Designing a minibinder against an Actinomycetes response regulator

The target was a response regulator from Actinomycetes, possibly a single domain of it: MSKAPTNASARVLVVGRSPGVLVDAVRILRGKGYSANATNQFDRVLDDYDATGIDILVFGGMVPADTKQHLREEIGRRNPHTTFLQGLAGIAGLIAAQVEEAATSSEPDHGRLAYDAAHRTVELTLNAPRHVSVHAWWVTSYTPPEPKSTSTEVLNARLDKGSHSVPVPERVPSEASFATVAVGPSVRVFTVGAMPKAITRMIPASPTDRRLPEVGHVTTHNDDR

The starting minibinder was: SEEEEEEELKEEFSELFNELDQKFEELRKAEGDLEKMLKIIEEILSIIAKMIEVLQELVELNPDVEYELIDAQVLYVGVKKYYEEVKRKKE

Co-folded model of the target and the binder:
Amino acid sequence: MSKAPTNASARVLVVGRSPGVLVDAVRILRGKGYSANATNQFDRVLDDYDATGIDILVFGGMVPADTKQHLREEIGRRNPHTTFLQGLAGIAGLIAAQVEEAATSSEPDHGRLAYDAAHRTVELTLNAPRHVSVHAWWVTSYTPPEPKSTSTEVLNARLDKGSHSVPVPERVPSEASFATVAVGPSVRVFTVGAMPKAITRMIPASPTDRRLPEVGHVTTHNDDR
Amino acid sequence: SEEEEEEELKEEFSELFNELDQKFEELRKAEGDLEKMLKIIEEILSIIAKMIEVLQELVELNPDVEYELIDAQVLYVGVKKYYEEVKRKKE
Repeated sequence: MSKAPTNASARVLVVGRSPGVLVDAVRILRGKGYSANATNQFDRVLDDYDATGIDILVFGGMVPADTKQHLREEIGRRNPHTTFLQGLAGIAGLIAAQVEEAATSSEPDHGRLAYDAAHRTVELTLNAPRHVSVHAWWVTSYTPPEPKSTSTEVLNARLDKGSHSVPVPERVPSEASFATVAVGPSVRVFTVGAMPKAITRMIPASPTDRRLPEVGHVTTHNDDR
Repeated sequence: SEEEEEEELKEEFSELFNELDQKFEELRKAEGDLEKMLKIIEEILSIIAKMIEVLQELVELNPDVEYELIDAQVLYVGVKKYYEEVKRKKE
């Protein structure tokens, strides 16, 4: 049985495009004890939510840059302590881990935690017995407007004091994959393997109409239990 | 200045994002026409690659965009996997 998250009072807003990712992210975060909501109504954020009540705002995929800048400015003016995060890959579980990583106010003294890319291992040194959970996440496709992803549990065990090496399974791609490591209440997010470098072929930008495709409406509030 | 350079890169990124968004809409409307879809996805991949180049320059001026760079890189991978799915359906 896991403890409630270390900052269960943190008020989280996820602003993104993909309804499935948003709904799942809210479900996961609420299951961890956060006060979490999501919306894909970009022009309604300041009307639908009290900016002074947002501790963490996560931008999902396909949010226009002008929208992100506007929200950073307006919410930052009203609540200068708001943390803004860019969600990774449209993976709801990874977004939740990023929130947990950001919400941790002090690091428990659990020793060292690192990812060894050469050996594809999570390396931990524990200064006391701790419950450790390791998951891997990666995209499997992108069917607009919905990214598709999967995950695997790598470890879920209580580990003794000392050094541990947790291999990332071969089925986890060596490119564009992520690992989340929870040691007690502390969560860290790592990239697994190299990210793709930019393709060198250049295509000139062309201004066009910016109407976004219609997606299913998502706007949630704290009483949607 | 670095501030002027950063603003120019942000504007370039915004223009690329708008072009990408338009291409995703074109892709959605092309549903069912596998040949047309493949051509549009190739254009999308090229736009994302340019976005990644701009973000690589931006992160040198503003490290806070590192996760945006990673997200674009993962988007590239996801769209490329989708491209291969469409190719398989055409074959």

All structures and changes in binding described here came from computational prediction, and none was measured.

The first round was L75G, in the binder's third helix, where the leucine had rested against the target's Y142. The variant was predicted to bind worse, and the starting design remained the incumbent. Glycine made no lasting contact, and the binder's F24 lost touch with target M62. Removing the side chain probably uncovered part of the aromatic ring and may have loosened the helix.

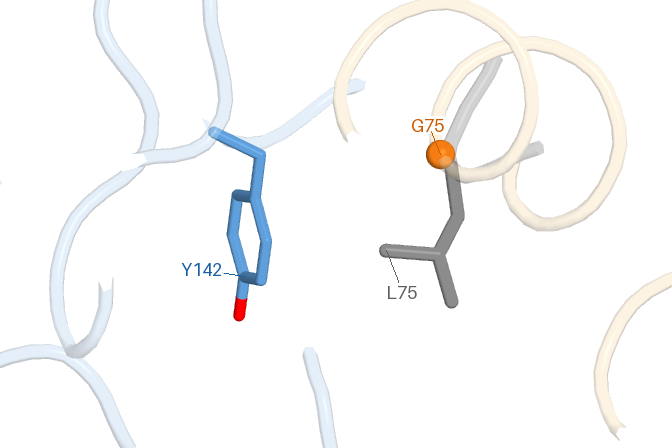
L75G beside target Y142, with the old side chain in gray, the new one in orange and target residues in blue. Throughout, dashed lines are the polar contacts of just the one model drawn; only those that persist from model to model count as bonds in the text.

Next came V74N, at a neighboring valine that nestled among the target's A89, V139 and F178. This design was expected to be a much weaker binder and was dropped. Asparagine kept only the A89 contact, and the binder's D71 lost its hydrogen bond to that residue's backbone. A polar amide was likely a poor match for such a greasy pocket.

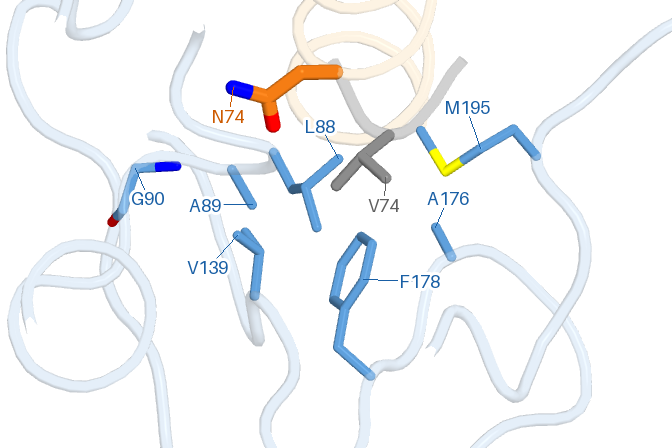
V74N among target A89, V139 and F178.

Round three combined I70M and Q73A on the same helix. The isoleucine had touched target L88, F178 and M195, while the glutamine lay against M195 and P196 and hydrogen-bonded to the P196 backbone. The pair was predicted to bind worse and was not kept. Methionine held L88 but traded F178 and M195 for T191, and alanine kept both neighbors without the hydrogen bond. Either loss could have been responsible.

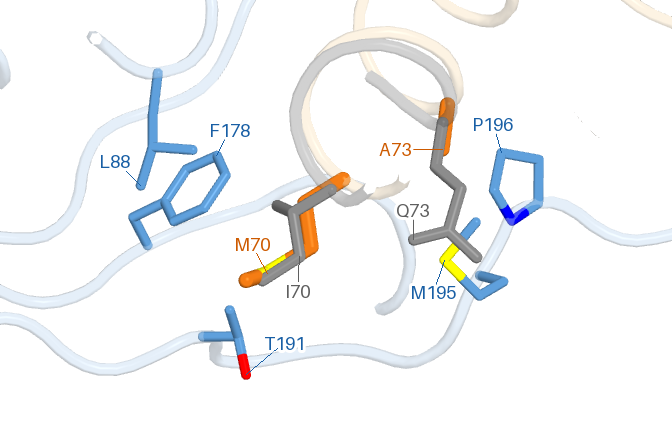
I70M and Q73A with target L88, F178, T191, M195 and P196.

Y82W enlarged a third-helix aromatic that lay along the target's Y142, T143 and P144. A weaker binder was expected, so tyrosine stayed. Tryptophan reached Y142 and P144 but not T143, and the binder shifted on the target, suggesting that the larger ring did not fit the original arrangement.

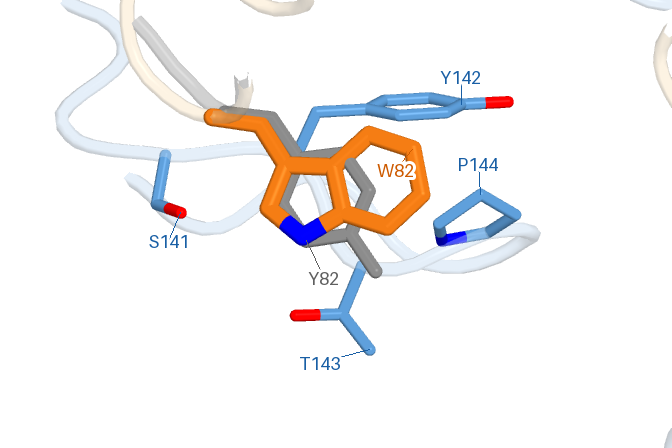
Y82W alongside target Y142, T143 and P144.

The fifth round paired R28M in the first helix with K80R in the third. The arginine had only grazed target P213, and the lysine had no consistent partner. Predicted to bind better, this design became the incumbent. M28 settled against the target's P144 and P145, while R80 formed a salt bridge with its E175. Methionine suits nonpolar proline rings and arginine reaches farther than lysine, so either may have helped.

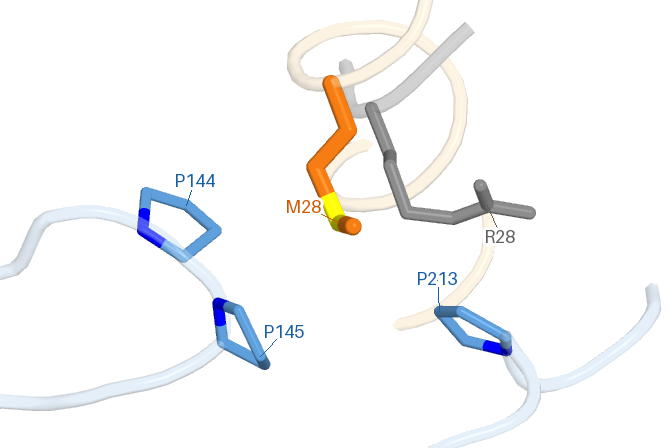
R28M with target P144, P145 and P213.

F17I and V79W followed. The first-helix phenylalanine had covered target M62, V63 and P64, and the third-helix valine had touched Y142. The result was predicted to bind far worse, and both replacements were discarded. Isoleucine only brushed M62. Tryptophan touched Y142 and P144, but the binder's L27 lost its own contact with P144. Lost aromatic coverage, crowding by tryptophan or both could explain the drop.

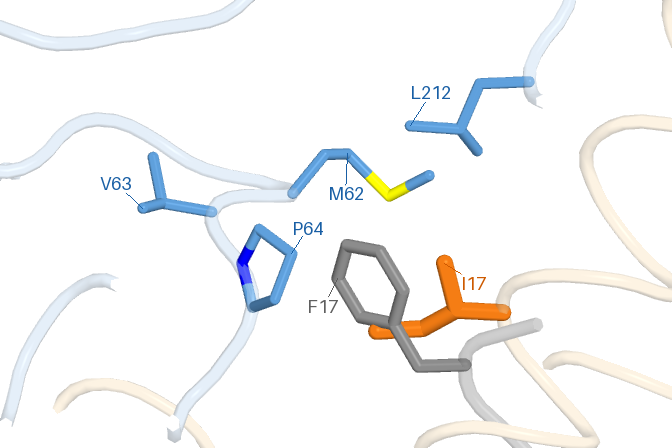
F17I near target M62, V63 and P64.

Round seven made N18D, at a first-helix residue with no regular partner, and Q56M, at a second-helix residue that skimmed target A198. The design was expected to bind about as well as the incumbent, which stayed. Aspartate just reached the target's R211 and methionine leaned on K197, contacts that were perhaps too peripheral to matter.

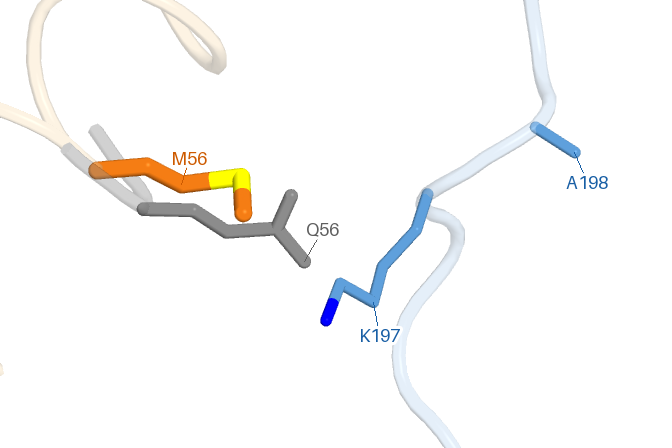
Q56M beside target K197 and A198.

E43H changed a second-helix glutamate that had no stable contact with the target. Predicted binding was essentially unchanged, and the replacement was left behind. Histidine made only glancing contact with target I203 and P204, probably burying little surface.

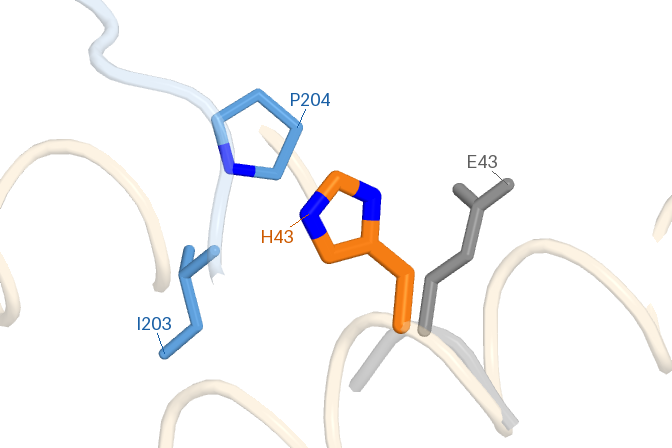
E43H near target I203 and P204.

In round nine, V77F replaced a third-helix valine that sat against the target's E175, A176 and P196. The variant was expected to be a weaker binder and was set aside. Phenylalanine touched the same residues, but its neighbors suffered: binder V74 lost target M195, Y76 lost I199, and K81 lost its hydrogen bond to the V139 backbone. The ring may have wedged the surfaces apart.

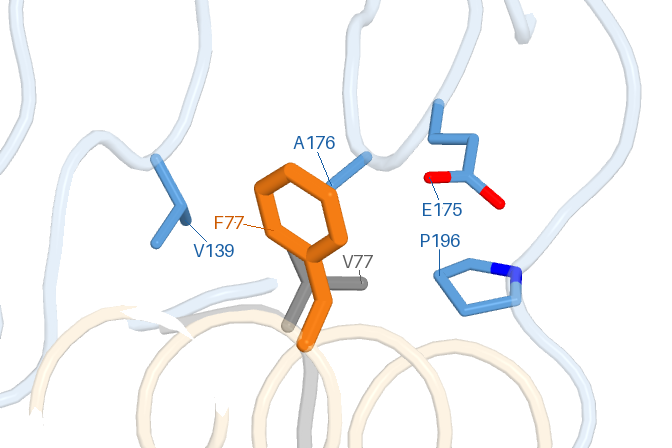
V77F with target V139, E175, A176 and P196.

E68D shortened a third-helix glutamate that formed a salt bridge with the target's K68 and touched its Q86. This design was predicted to bind better and took over as the incumbent. Aspartate kept both interactions, while the binder's D71 lost its hydrogen bond to the target's A89 backbone. The contacts did not explain the gain, although a shorter side chain may give up less freedom in making the same salt bridge.

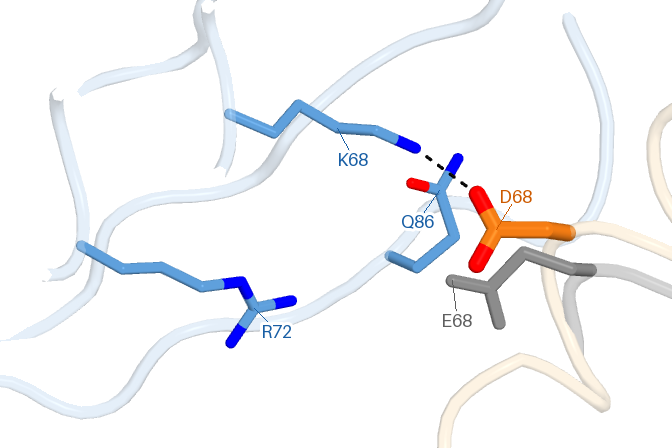
E68D with target K68, R72 and Q86.

K81M came next, at a third-helix lysine that hydrogen-bonded to the target's V139 backbone and lay against T140. The variant was expected to be neither a stronger nor a weaker binder, so lysine was retained. Methionine kept the T140 contact without the hydrogen bond, which suggested that this bond contributed little on balance.

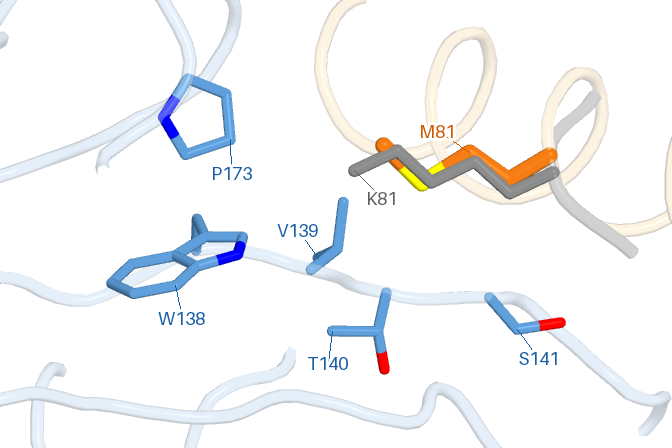
K81M beside target V139 and T140.

Round twelve tried Q73Y, returning to the glutamine that touched target M195 and P196 and bonded to the latter's backbone. It was predicted to bind worse and went no further. Tyrosine kept both neighbors and hydrogen-bonded to target E175, and the binder's D71 regained its bond to A89. However, the bond to P196 vanished, and binder V77 lost contact with that proline. Alanine had also forfeited this bond, so glutamine's hold on the backbone may have mattered more than added contacts.

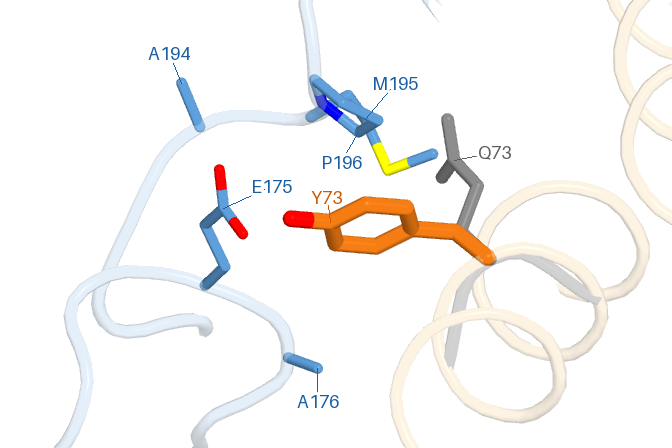
Q73Y with target E175, M195 and P196.

E43M and D68N were then made together. In this incumbent the glutamate touched target I203, while the aspartate paired with target K68 and contacted Q86. The combination was expected to be a weaker binder and was not adopted. Methionine found no steady partner, and asparagine exchanged the salt bridge for a hydrogen bond to Q86. The binder's D21 also lost its salt bridge to target R17. Since position 43 had tolerated histidine, neutralizing D68 seemed the likelier cause, though it was not tested alone.

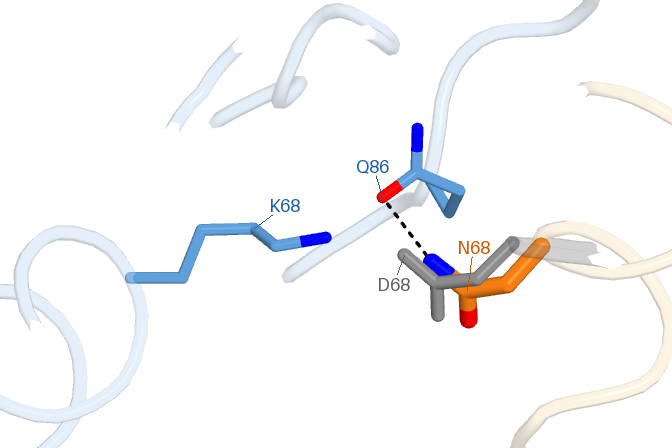
D68N with target K68 and Q86.

Round fourteen joined K81E and E85N, late in the third helix. The lysine had engaged the target's V139 backbone and T140, and the glutamate had hydrogen-bonded to S141. The design was predicted to bind worse, leaving the incumbent in place. E81 kept only T140, N85 hardly reached S141, and the binder shifted position. Methionine had already lost the V139 bond without apparent cost, so the reversed charge or the missing S141 bond offered a more plausible explanation.

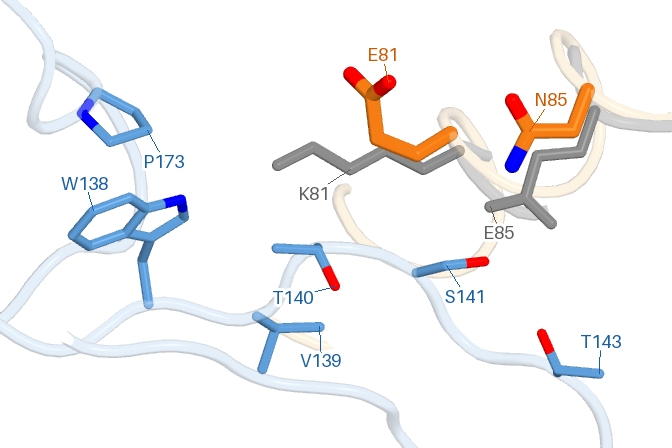
K81E and E85N along target V139, T140 and S141.

The following round brought E53V in the second helix and Y67N in the third. The glutamate had no persistent contact in the incumbent, and the tyrosine rested on target Q86 and L88. Expected to be a stronger binder, this design became the new incumbent. Valine tucked against the target's A198 and R201, while asparagine kept tyrosine's neighbors and added a hydrogen bond to the Q86 backbone. The nonpolar contact and the new bond were both plausible contributors, but their effects could not be separated.

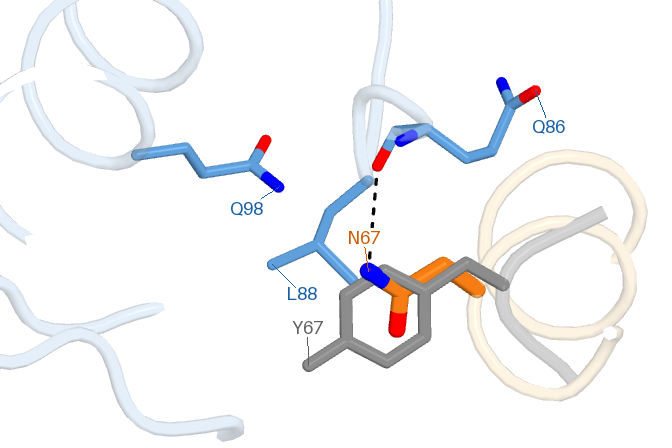
Y67N near target Q86, L88 and Q98.

D68E and R80K restored two starting residues, replacing the aspartate that paired with target K68 and touched Q86, and the arginine that paired with target E175. The variant was predicted to bind worse, so D68 and R80 stayed. Glutamate preserved aspartate's contacts, but lysine lost the salt bridge. The binder's D71 again bonded to target A89, as in several other unsuccessful variants. The result agreed with the earlier preference for aspartate, leaving arginine's own contribution uncertain.

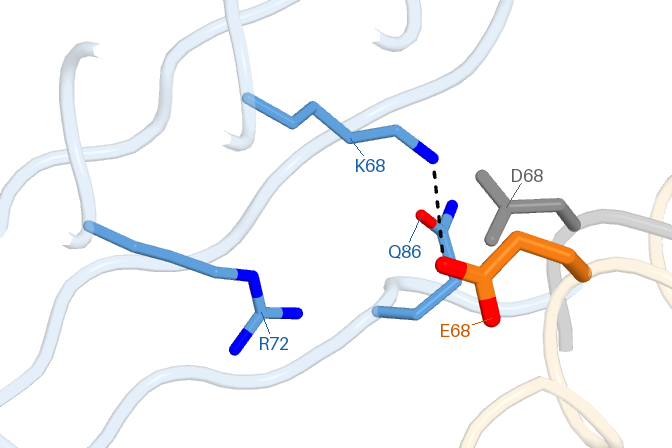
D68E with target K68, R72 and Q86.

The best design overall carried R28M, E53V, Y67N, E68D and K80R. It had a confidently modelled interface and was predicted to bind far better than the starting design: SEEEEEEELKEEFSELFNELDQKFEELMKAEGDLEKMLKIIEEILSIIAKMIVVLQELVELNPDVENDLIDAQVLYVGVRKYYEEVKRKKE

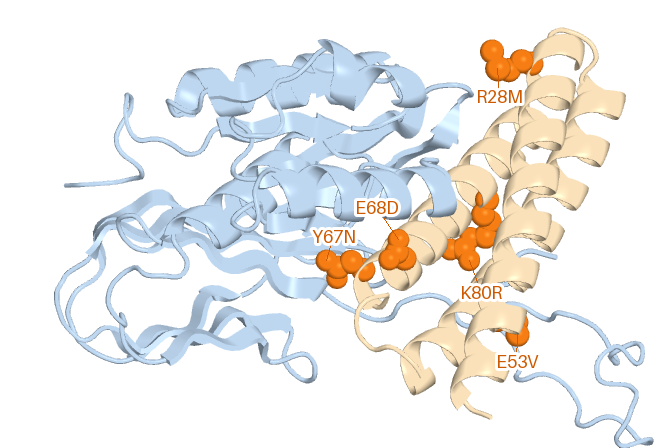
The final complex, with the target in pale blue, the binder in pale orange and side chains that differ from the start as orange spheres.

The predictions favored a binder whose third helix carried the interface with snug nonpolar side chains. Binder V74 filled the pocket of target A89, V139, F178 and M195, with I70 and V77 on either side. L75, V79 and Y82 surrounded target Y142, to which binder G78 made a backbone hydrogen bond. From the first helix, the aromatic F17 covered target M62 through P64. Nonpolar M28 against target P144 and V53 against A198 were also favored, though each arrived with another replacement.

Around that core, the predictions favored polar side chains of the right reach: aspartate at binder position 68 for target K68, and glutamine at 73 for the P196 backbone. With less certainty, they supported arginine at 80 for target E175, asparagine at 67 for the Q86 backbone and glutamate at 85 for S141. Binder positions 18, 43 and 56 looked tolerant, and 81 accepted methionine. The changes to avoid were a polar residue at 74, a missing side chain at 75, and bulkier rings at 73, 77 or 82.